Designing a nanobody against a copper resistance protein

The target was the copper resistance protein from Helicobacter marmotae.

Target sequence: MCMAFSLSYGFEKVITNKDDFEITLSSPKNFTSGHNSFEVSIKKDHALIKAEGLKVSFIMPEMPGMPKMTENAQLEAKDTKFLGQVSLPHGGTWQIRISFMYQGGEQRARSSIDF

Starting nanobody, numbered sequentially along the chain: QVQLVESGGGLVQPGGSLRLSCAASGSSSNRIAMGWYRQAPGKQRELVAHIFETGYTYYADSVKGRFTISRDNAKNTVYLQMNSLKPEDTAVYYCNEILLVPRGPGGPLIPVLGSWGQGTQVTVSS

Predicted structure:
């Protein structure tokens, strides 16, 4: 059966950091409050690389009367990608901070997600 | 419009307990949490605890392990159970709702505090 695919979207975010690493965050489902799953893959010079020490944090900045909230994803390496899980207490515009090690050097990237 | 009414304050000895209630009339489609705040004499109002619509809770470090926030959806009421009370817990306690709103058209969705109740006094003294 061939049909027009109802793409249950998610998102795919491609971030290029200052050292030209290309970080892709993706999920087949839009984020919601509560539990979320996503994937991370990293390219350098258009080739997938294996990163070490990948960290992905979701941050709601401090607002008047509201403390900063940080939710760290649990990550599991699978071949050349990472599978992430994160629980977020509420919707909104969450900042995303990404860091990893490659060939002994630390790399960082920033993004955001709205839901 | 939501109206918030706090109750349950009073005078209690150190080590005692009180249970505060916050009755909300109505609801907001963009509410993400209800919270308790307090203001002691000579100090700024500070967050005590939140309960999010997801059921997640947050507590200020100074009250963790002693205070418990909870919700009764049937009564549209949020509670603060305060145990092992100390003199430094003396304050006016306020209930507030937290709303998720855009900062301008196309802007980020951020949490903001809604209207405040009138507060309920808690005094911990021997």
């Amino acid at each position: 059966m061939c049909m027009a695919f109802s793409l249950s979207y998610g998102f795919e975010k491609v971030i290029t950091n200052k050292d030209d690493f290309e970080i892709t965050l993706s999920s087949p489902k839009n984020f919601t409050s509560g539990h979320n799953s996503f994937e991370v893959s990293i390219k350098k010079d258009h080739a997938l690389i294996k990163a070490e020490g990948l960290k992905v944090s979701f941050i709601m900045p401090e607002m008047p009367g509201m403390p900063k909230m940080t939710e760290n994803a649990q990550l599991e390496a699978k071949d050349t990608k990472f599978l992430g899980q994160v629980s977020l207490p509420h919707g909104g515009t969450w900042q995303i901070r990404i860091s990893f090690m490659y060939q002994g050097g630390e790399q960082r990237a920033r993004s955001s997600i709205d839901f | 419009q939501v109206q918030l009414v706090e109750s349950g304050g009073g005078l209690v000895q150190p080590g005692g307990s009180l249970r505060l209630s916050c009755a909300a009339s109505g609801s907001s489609s963009n509410r993400i949490a209800m919270g308790w705040y307090r203001q002691a004499p000579g100090k700024q109002r500070e967050l005590v605890a939140h309960i999010f619509e997801t059921g997640y809770t947050y507590y200020a470090d100074s009250v963790k392990g002693r205070f418990t926030i909870s919700r009764d959806n049937a009564k549209n009421t949020v509670y603060l159970q305060m145990n092992s009370l100390k003199p430094e817990d003396t304050a006016v306690y306020y209930c507030n709702e937290i709303l998720l709103v855009p900062r301008g058209p196309g802007g980020p969705l951020i949490p903001v505090l809604g209207s405040w109740g009138q507060g309920t006094q808690v005094t911990v003294s021997s």

All structures and binding changes described here were predicted by computation, not measured.

Once S29F and Y56G were in the nanobody's sequence, predicted affinity was lower than at the start. Position 29, in the CDR1 loop, had no stable contact with the target either way. Y56, in CDR2, had rested against the target's S87 and P89 and hydrogen-bonded to S87, and glycine kept none of that. The missing tyrosine was the likelier cause, though the pair was not separated.

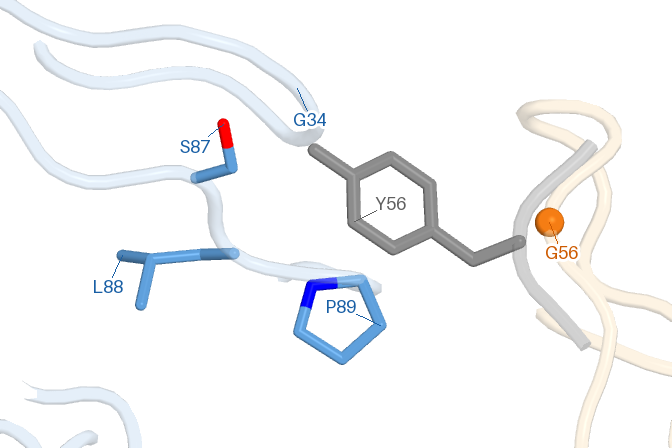
Y56G near the target's S87 and P89, with the old side chain in gray, the new one in orange and target residues in blue. These views use one predicted model apiece and draw its polar contacts as dashes; the text goes by what most predictions agree on, which may be fewer bonds.

The next mutant combined F52L and Y56D. Relative to the starting design, its predicted affinity was sharply lowered. These aromatic CDR2 residues had together covered the target's M69, S87, P89 and H90. The mutant could not be placed reliably on the target, so its new contacts were unknown.

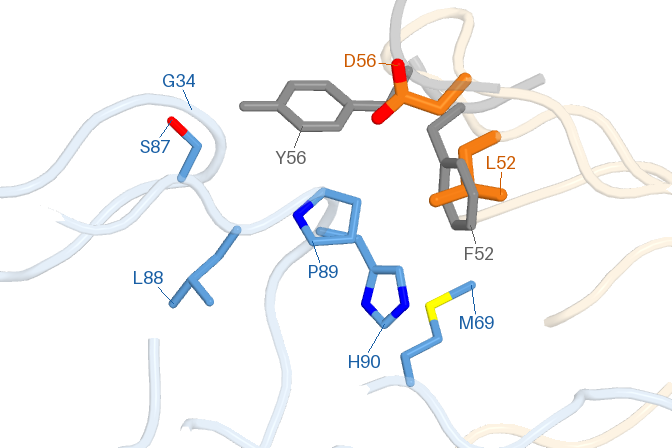
F52L and Y56D with the target's M69, S87, P89 and H90.

With L109V and P111A in CDR3, the binder was predicted to be on par with the starting design, which was retained. Valine preserved the contact with the target's G92 and the hydrogen bonds to T93, which used the binder's backbone and so did not require leucine. Alanine only grazed the target's M60, M63 and M66, where proline had nestled. New contacts from nearby binder residues, I110 with M60 and L113 with G65, may have compensated.

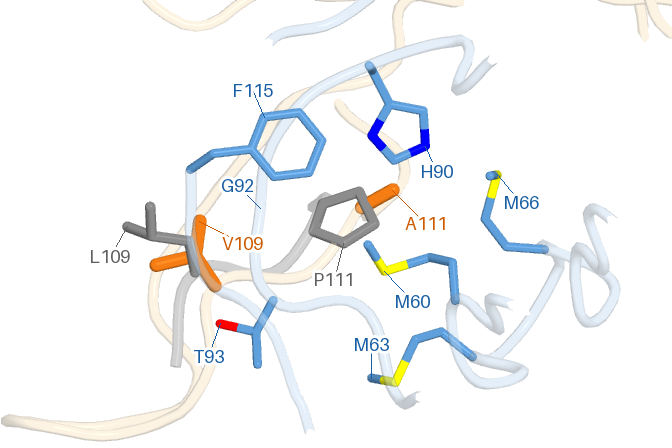
L109V and P111A among the target's M60, M63, M66, G92 and T93.

I32Q in CDR1 and I110L in CDR3 greatly weakened predicted binding. Glutamine stayed against the target's H90 and added a hydrogen bond to the G91 backbone, while leucine still met M63. Elsewhere, the binder's framework residue Y37 lost its hydrogen bond to the target's G65, and P111 came away from M63. Those losses may have outweighed the new bond.

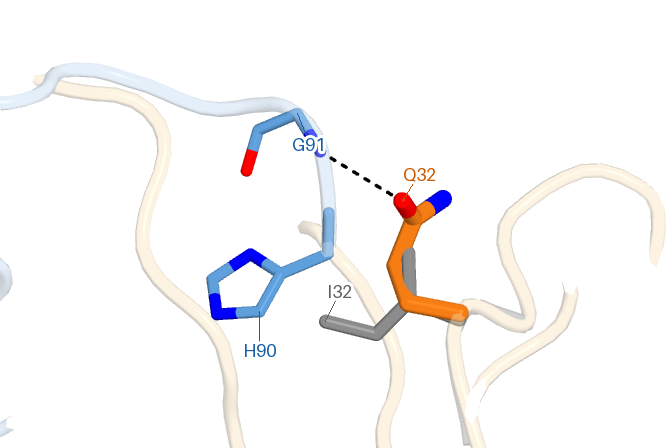
I32Q beside the target's H90 and G91.

With I98F, modelled binding deteriorated against the starting design. This CDR3 isoleucine had leaned on the target's M66, and phenylalanine reached G65 as well. The contacts did not explain the decline, although a rigid ring may have fitted the space less comfortably.

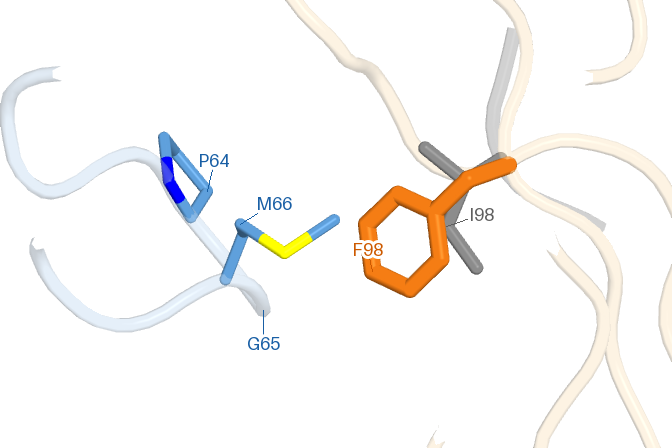
I98F next to the target's P64, G65 and M66.

T54N, in CDR2, was predicted to disfavor binding. Threonine had touched the target's S33 and P89 and hydrogen-bonded to the P89 backbone. Asparagine stayed against P89 but bonded to the L88 backbone instead and left S33, while the binder's P111 lost M63. The compact, branched threonine seemed the better fit.

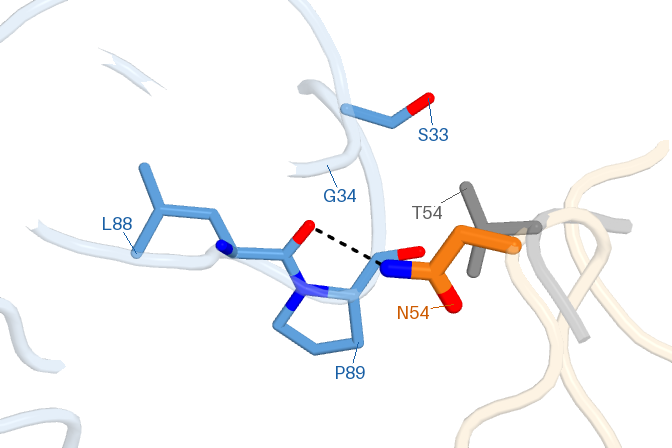
T54N with the target's S33, L88 and P89.

Once L109R was in the sequence, predicted affinity was higher. Arginine kept leucine's contact with the target's G92 and its backbone hydrogen bonds to T93, then added a salt bridge to D114 and a hydrogen bond to the F115 backbone. Its long, positively charged side chain probably helped by reaching polar partners that leucine could not use. The binder's P111 also traded M63 for H90. This mutant became the best design so far.

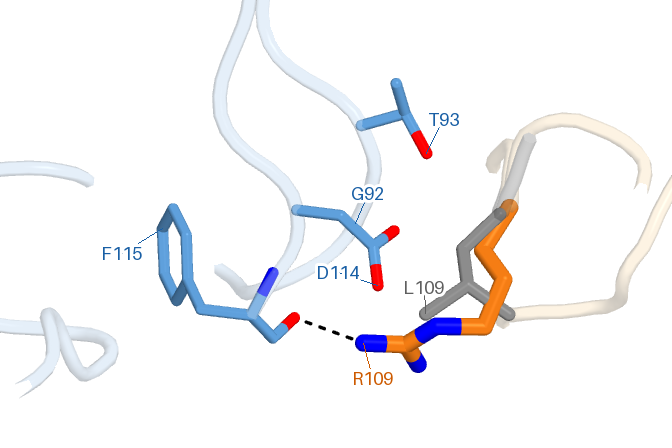
L109R with the target's G92, T93, D114 and F115.

Next came I32G with I98Y. Relative to the best design so far, computed affinity was greatly lowered. Tyrosine kept the target's M66 and gained a hydrogen bond to H90, and the binder's E53 picked up S33 and H90. However, glycine scarcely reached H90, and the binder's P111 lost it. The new polar contacts may have been a poor exchange for nonpolar packing around that histidine.

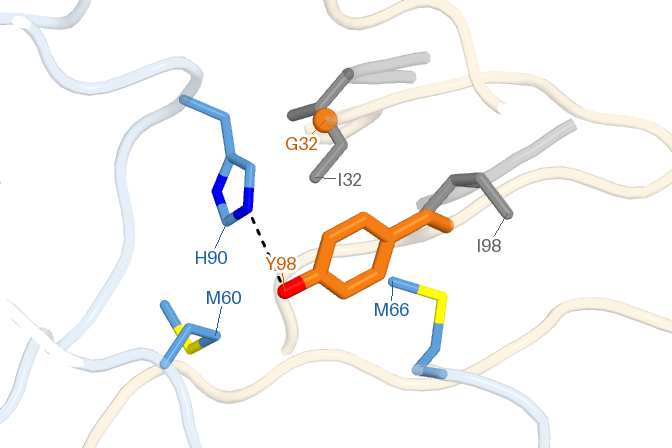
I32G and I98Y around the target's M60, M66 and H90.

A mutant carrying I98N and L113I was expected to bind more loosely than the best design so far. Both original CDR3 residues had lain against the target's M66. Asparagine remained there, but isoleucine at 113 shifted to P64 and G65. Although the binder's F52 now reached M66 and H50 bonded to the G65 backbone, the methionine had plausibly lost some favorable hydrophobic cover.

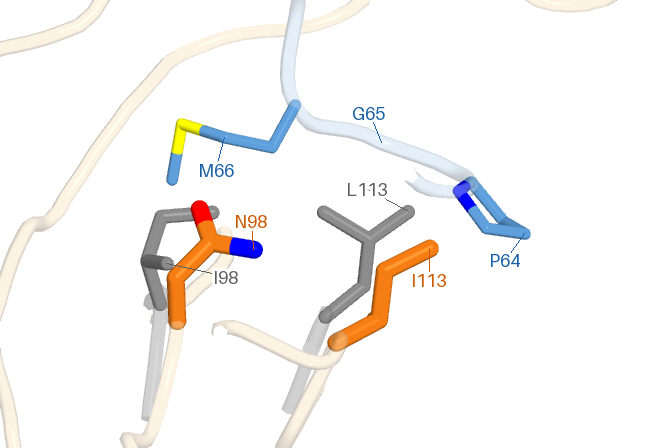
I98N and L113I along the target's P64, G65 and M66.

Y58R in CDR2 and P108N in CDR3 strengthened predicted binding. Arginine lay against the target's P67 as tyrosine had, and also hydrogen-bonded to its backbone. Asparagine simply kept proline's contact with the target's T93. The added bond was a plausible source of the gain, since arginine readily donates to exposed carbonyls, but neither replacement was tested alone. Both were carried forward with L109R.

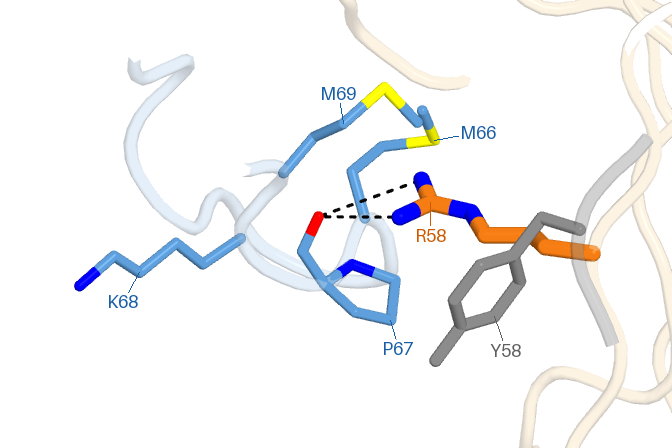
Y58R beside the target's M66, P67, K68 and M69.

With F52V, modelled binding deteriorated steeply against the best design so far. Phenylalanine had spanned the target's M69, P89 and H90, whereas valine reached only P89. The binder's neighboring T54 also stopped resting on S33 and P89. Being hydrophobic was apparently not enough here, and the patch seemed to need the breadth of the ring.

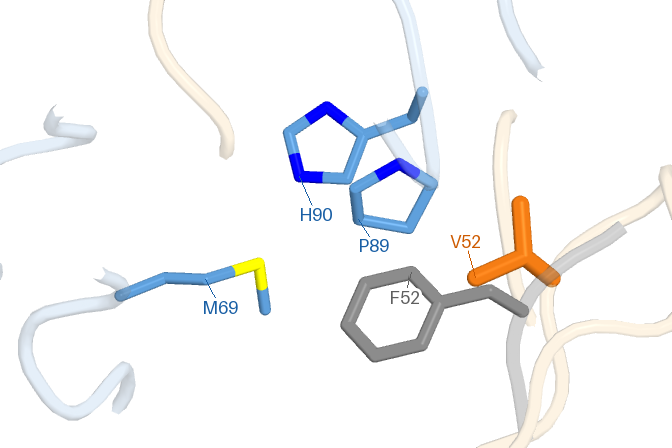
F52V facing the target's M69, P89 and H90.

L100F and R109K, both in CDR3, were predicted to disfavor binding. Phenylalanine covered the target's G91 and G92 as leucine had. Lysine, despite keeping the positive charge, merely brushed G92 and lost the bonds to T93, D114 and F115. The binder's adjacent N108 and I110 lost their contacts too. Arginine's broad, hydrogen-bonding tip may have mattered beyond its charge, though L100F could also have displaced the loop.

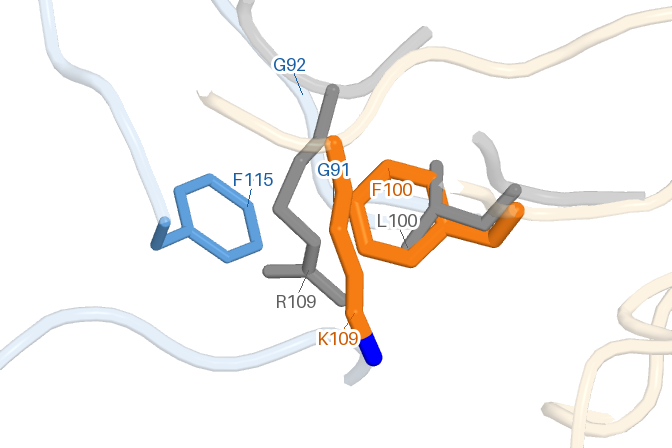
L100F and R109K near the target's G91, G92 and F115, with the old binder laid onto the new pose.

Once Y56E and R58V were in CDR2, predicted affinity was much lower. Glutamate still touched the target's P89 but brought a negative charge close to its E71. Valine gave up arginine's hold on the target's P67 altogether. Charge repulsion and the lost contact probably both contributed.

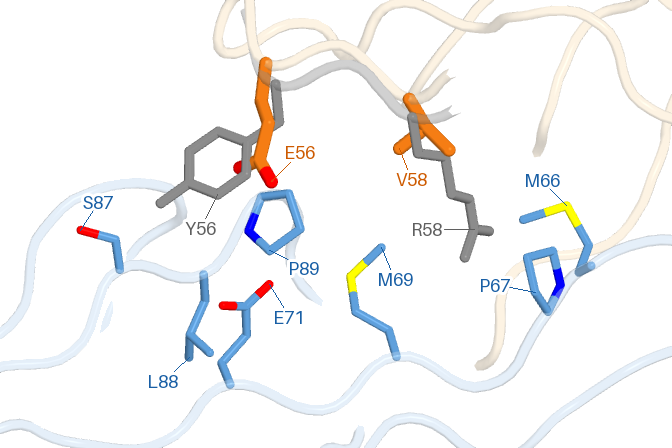
Y56E and R58V with the target's P67, E71 and P89.

The following mutant paired I110V with V112W in CDR3. Relative to the best design so far, its computed affinity was raised. The smaller valine at 110 still met the target's M63. Position 112 had made no lasting contact, but tryptophan reached the target's P64. Aromatic faces sit well against proline rings, which may explain the gain, although the two effects were not separated. Both replacements were kept.

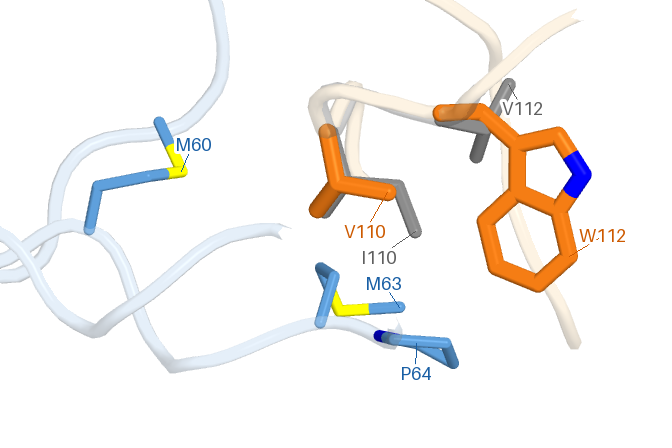
I110V and V112W near the target's M60, M63 and P64.

With M34R in CDR1, the binder was expected to bind about as tightly as the best design so far. Neither methionine nor arginine made a persistent contact with the target, consistent with that result. The replacement was not kept.

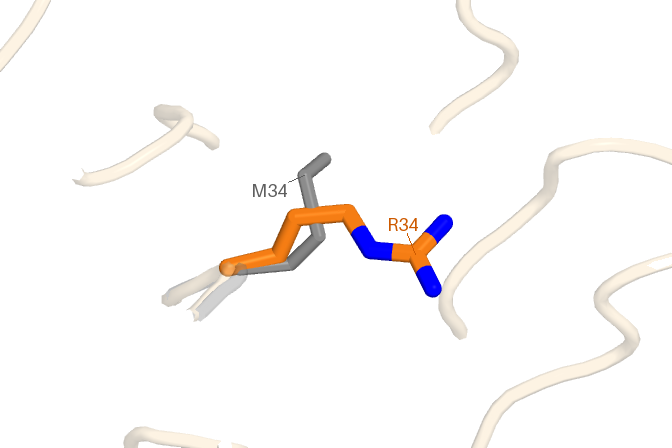
M34R, with no target residue close enough to be drawn.

F52Y and L100F together strongly weakened predicted binding. Each kept its target neighbors: M69, P89 and H90 for position 52, and G91 and G92 for position 100. Elsewhere, despite some new contacts, the binder's H50, N108 and R109 came away from M66, T93 and G92, respectively. The extra hydroxyl, the bulkier residue at 100, or both may have unsettled the wider fit.

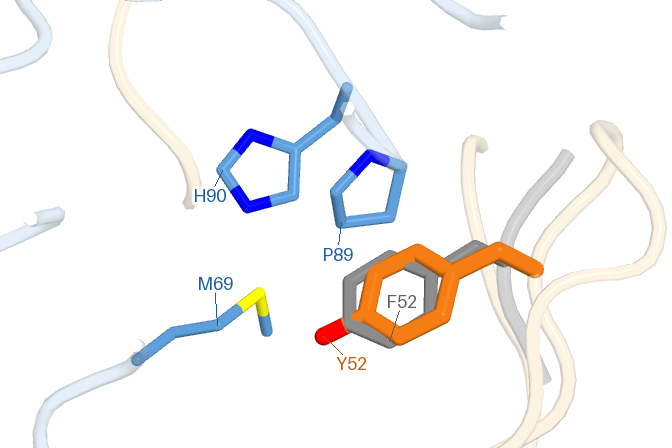
F52Y against the target's M69, P89 and H90.

With Y56R and R58N, modelled binding held steady. Arginine at 56 kept the target's P89 and formed a salt bridge with E71, while asparagine at 58 lost the backbone hydrogen bond to P67 and hardly touched that residue. The gain and loss may have cancelled, and the best design so far stayed as it was.

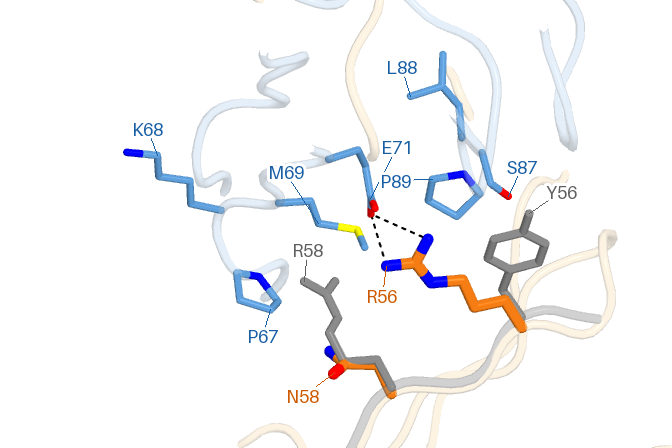
Y56R and R58N with the target's P67, E71 and P89.

Y56I and L113F were predicted to disfavor binding. Isoleucine still met the target's P89, and phenylalanine lay on G65 and M66 as leucine had. The binder's R58, however, abandoned P67 for a salt bridge with E71, and Y37 no longer rested on G65. The salt bridge apparently did not make up for what was lost along that target loop.

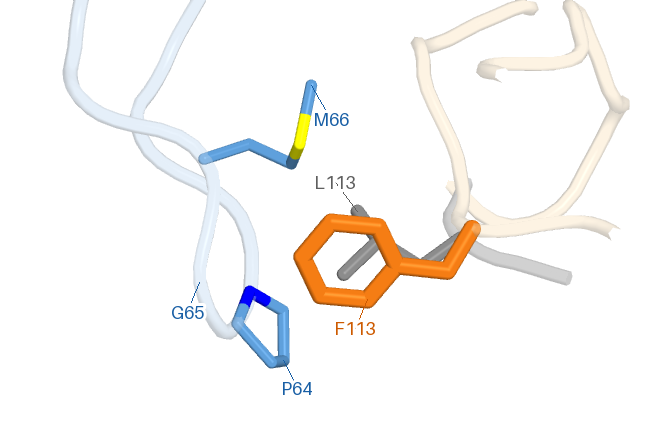
L113F beside the target's P64, G65 and M66.

The best design overall carried Y58R, P108N, L109R, I110V and V112W. It was predicted to bind far better than the starting nanobody, and its interface was modelled with confidence.

Final sequence: QVQLVESGGGLVQPGGSLRLSCAASGSSSNRIAMGWYRQAPGKQRELVAHIFETGYTRYADSVKGRFTISRDNAKNTVYLQMNSLKPEDTAVYYCNEILLVPRGPGGNRVPWLGSWGQGTQVTVSS

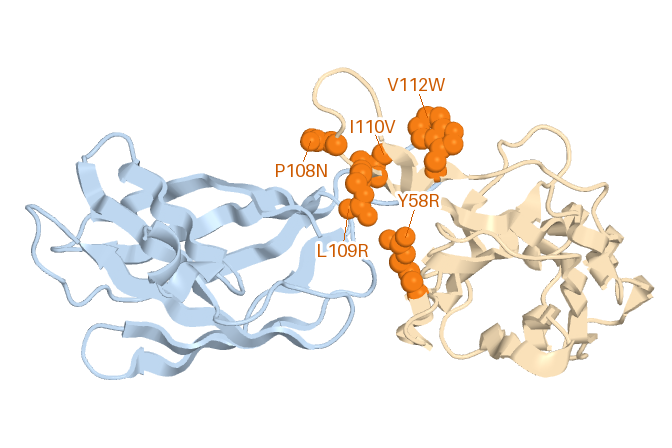
The final complex, with the target in pale blue, the binder in pale orange and the side chains that differ from the start as orange spheres.

The predictions favored a binder that covered the target's methionine- and proline-rich loops with closely fitting, mostly nonpolar side chains. That meant phenylalanine at binder position 52 across M69, P89 and H90, threonine at 54 beside P89, and isoleucine at 98 on M66, each supported by a single replacement. Paired replacements suggested keeping the binder's I32, Y56, L100 and L113 as well. Its Y37, L47 and H50 lined the target's G65 to P67 stretch but were never varied.

Around that core, the predictions favored long side chains that added contacts while preserving existing ones. The clearest was arginine at binder position 109, reaching the target's D114 and F115 while its backbone paired with T93. Arginine at 58 on P67 and tryptophan at 112 on P64 also belonged to favored mutants, alongside N108 and V110, respectively.

The predictions argued against shrinking the binder's F52 or putting a ring at 98. Less directly, they discouraged a small or polar residue at 32, an acidic one at 56 near the target's E71, phenylalanine at 100 and lysine in place of R109. They also gave little reason to pursue a new hydrogen bond or salt bridge at the expense of the packing already in place.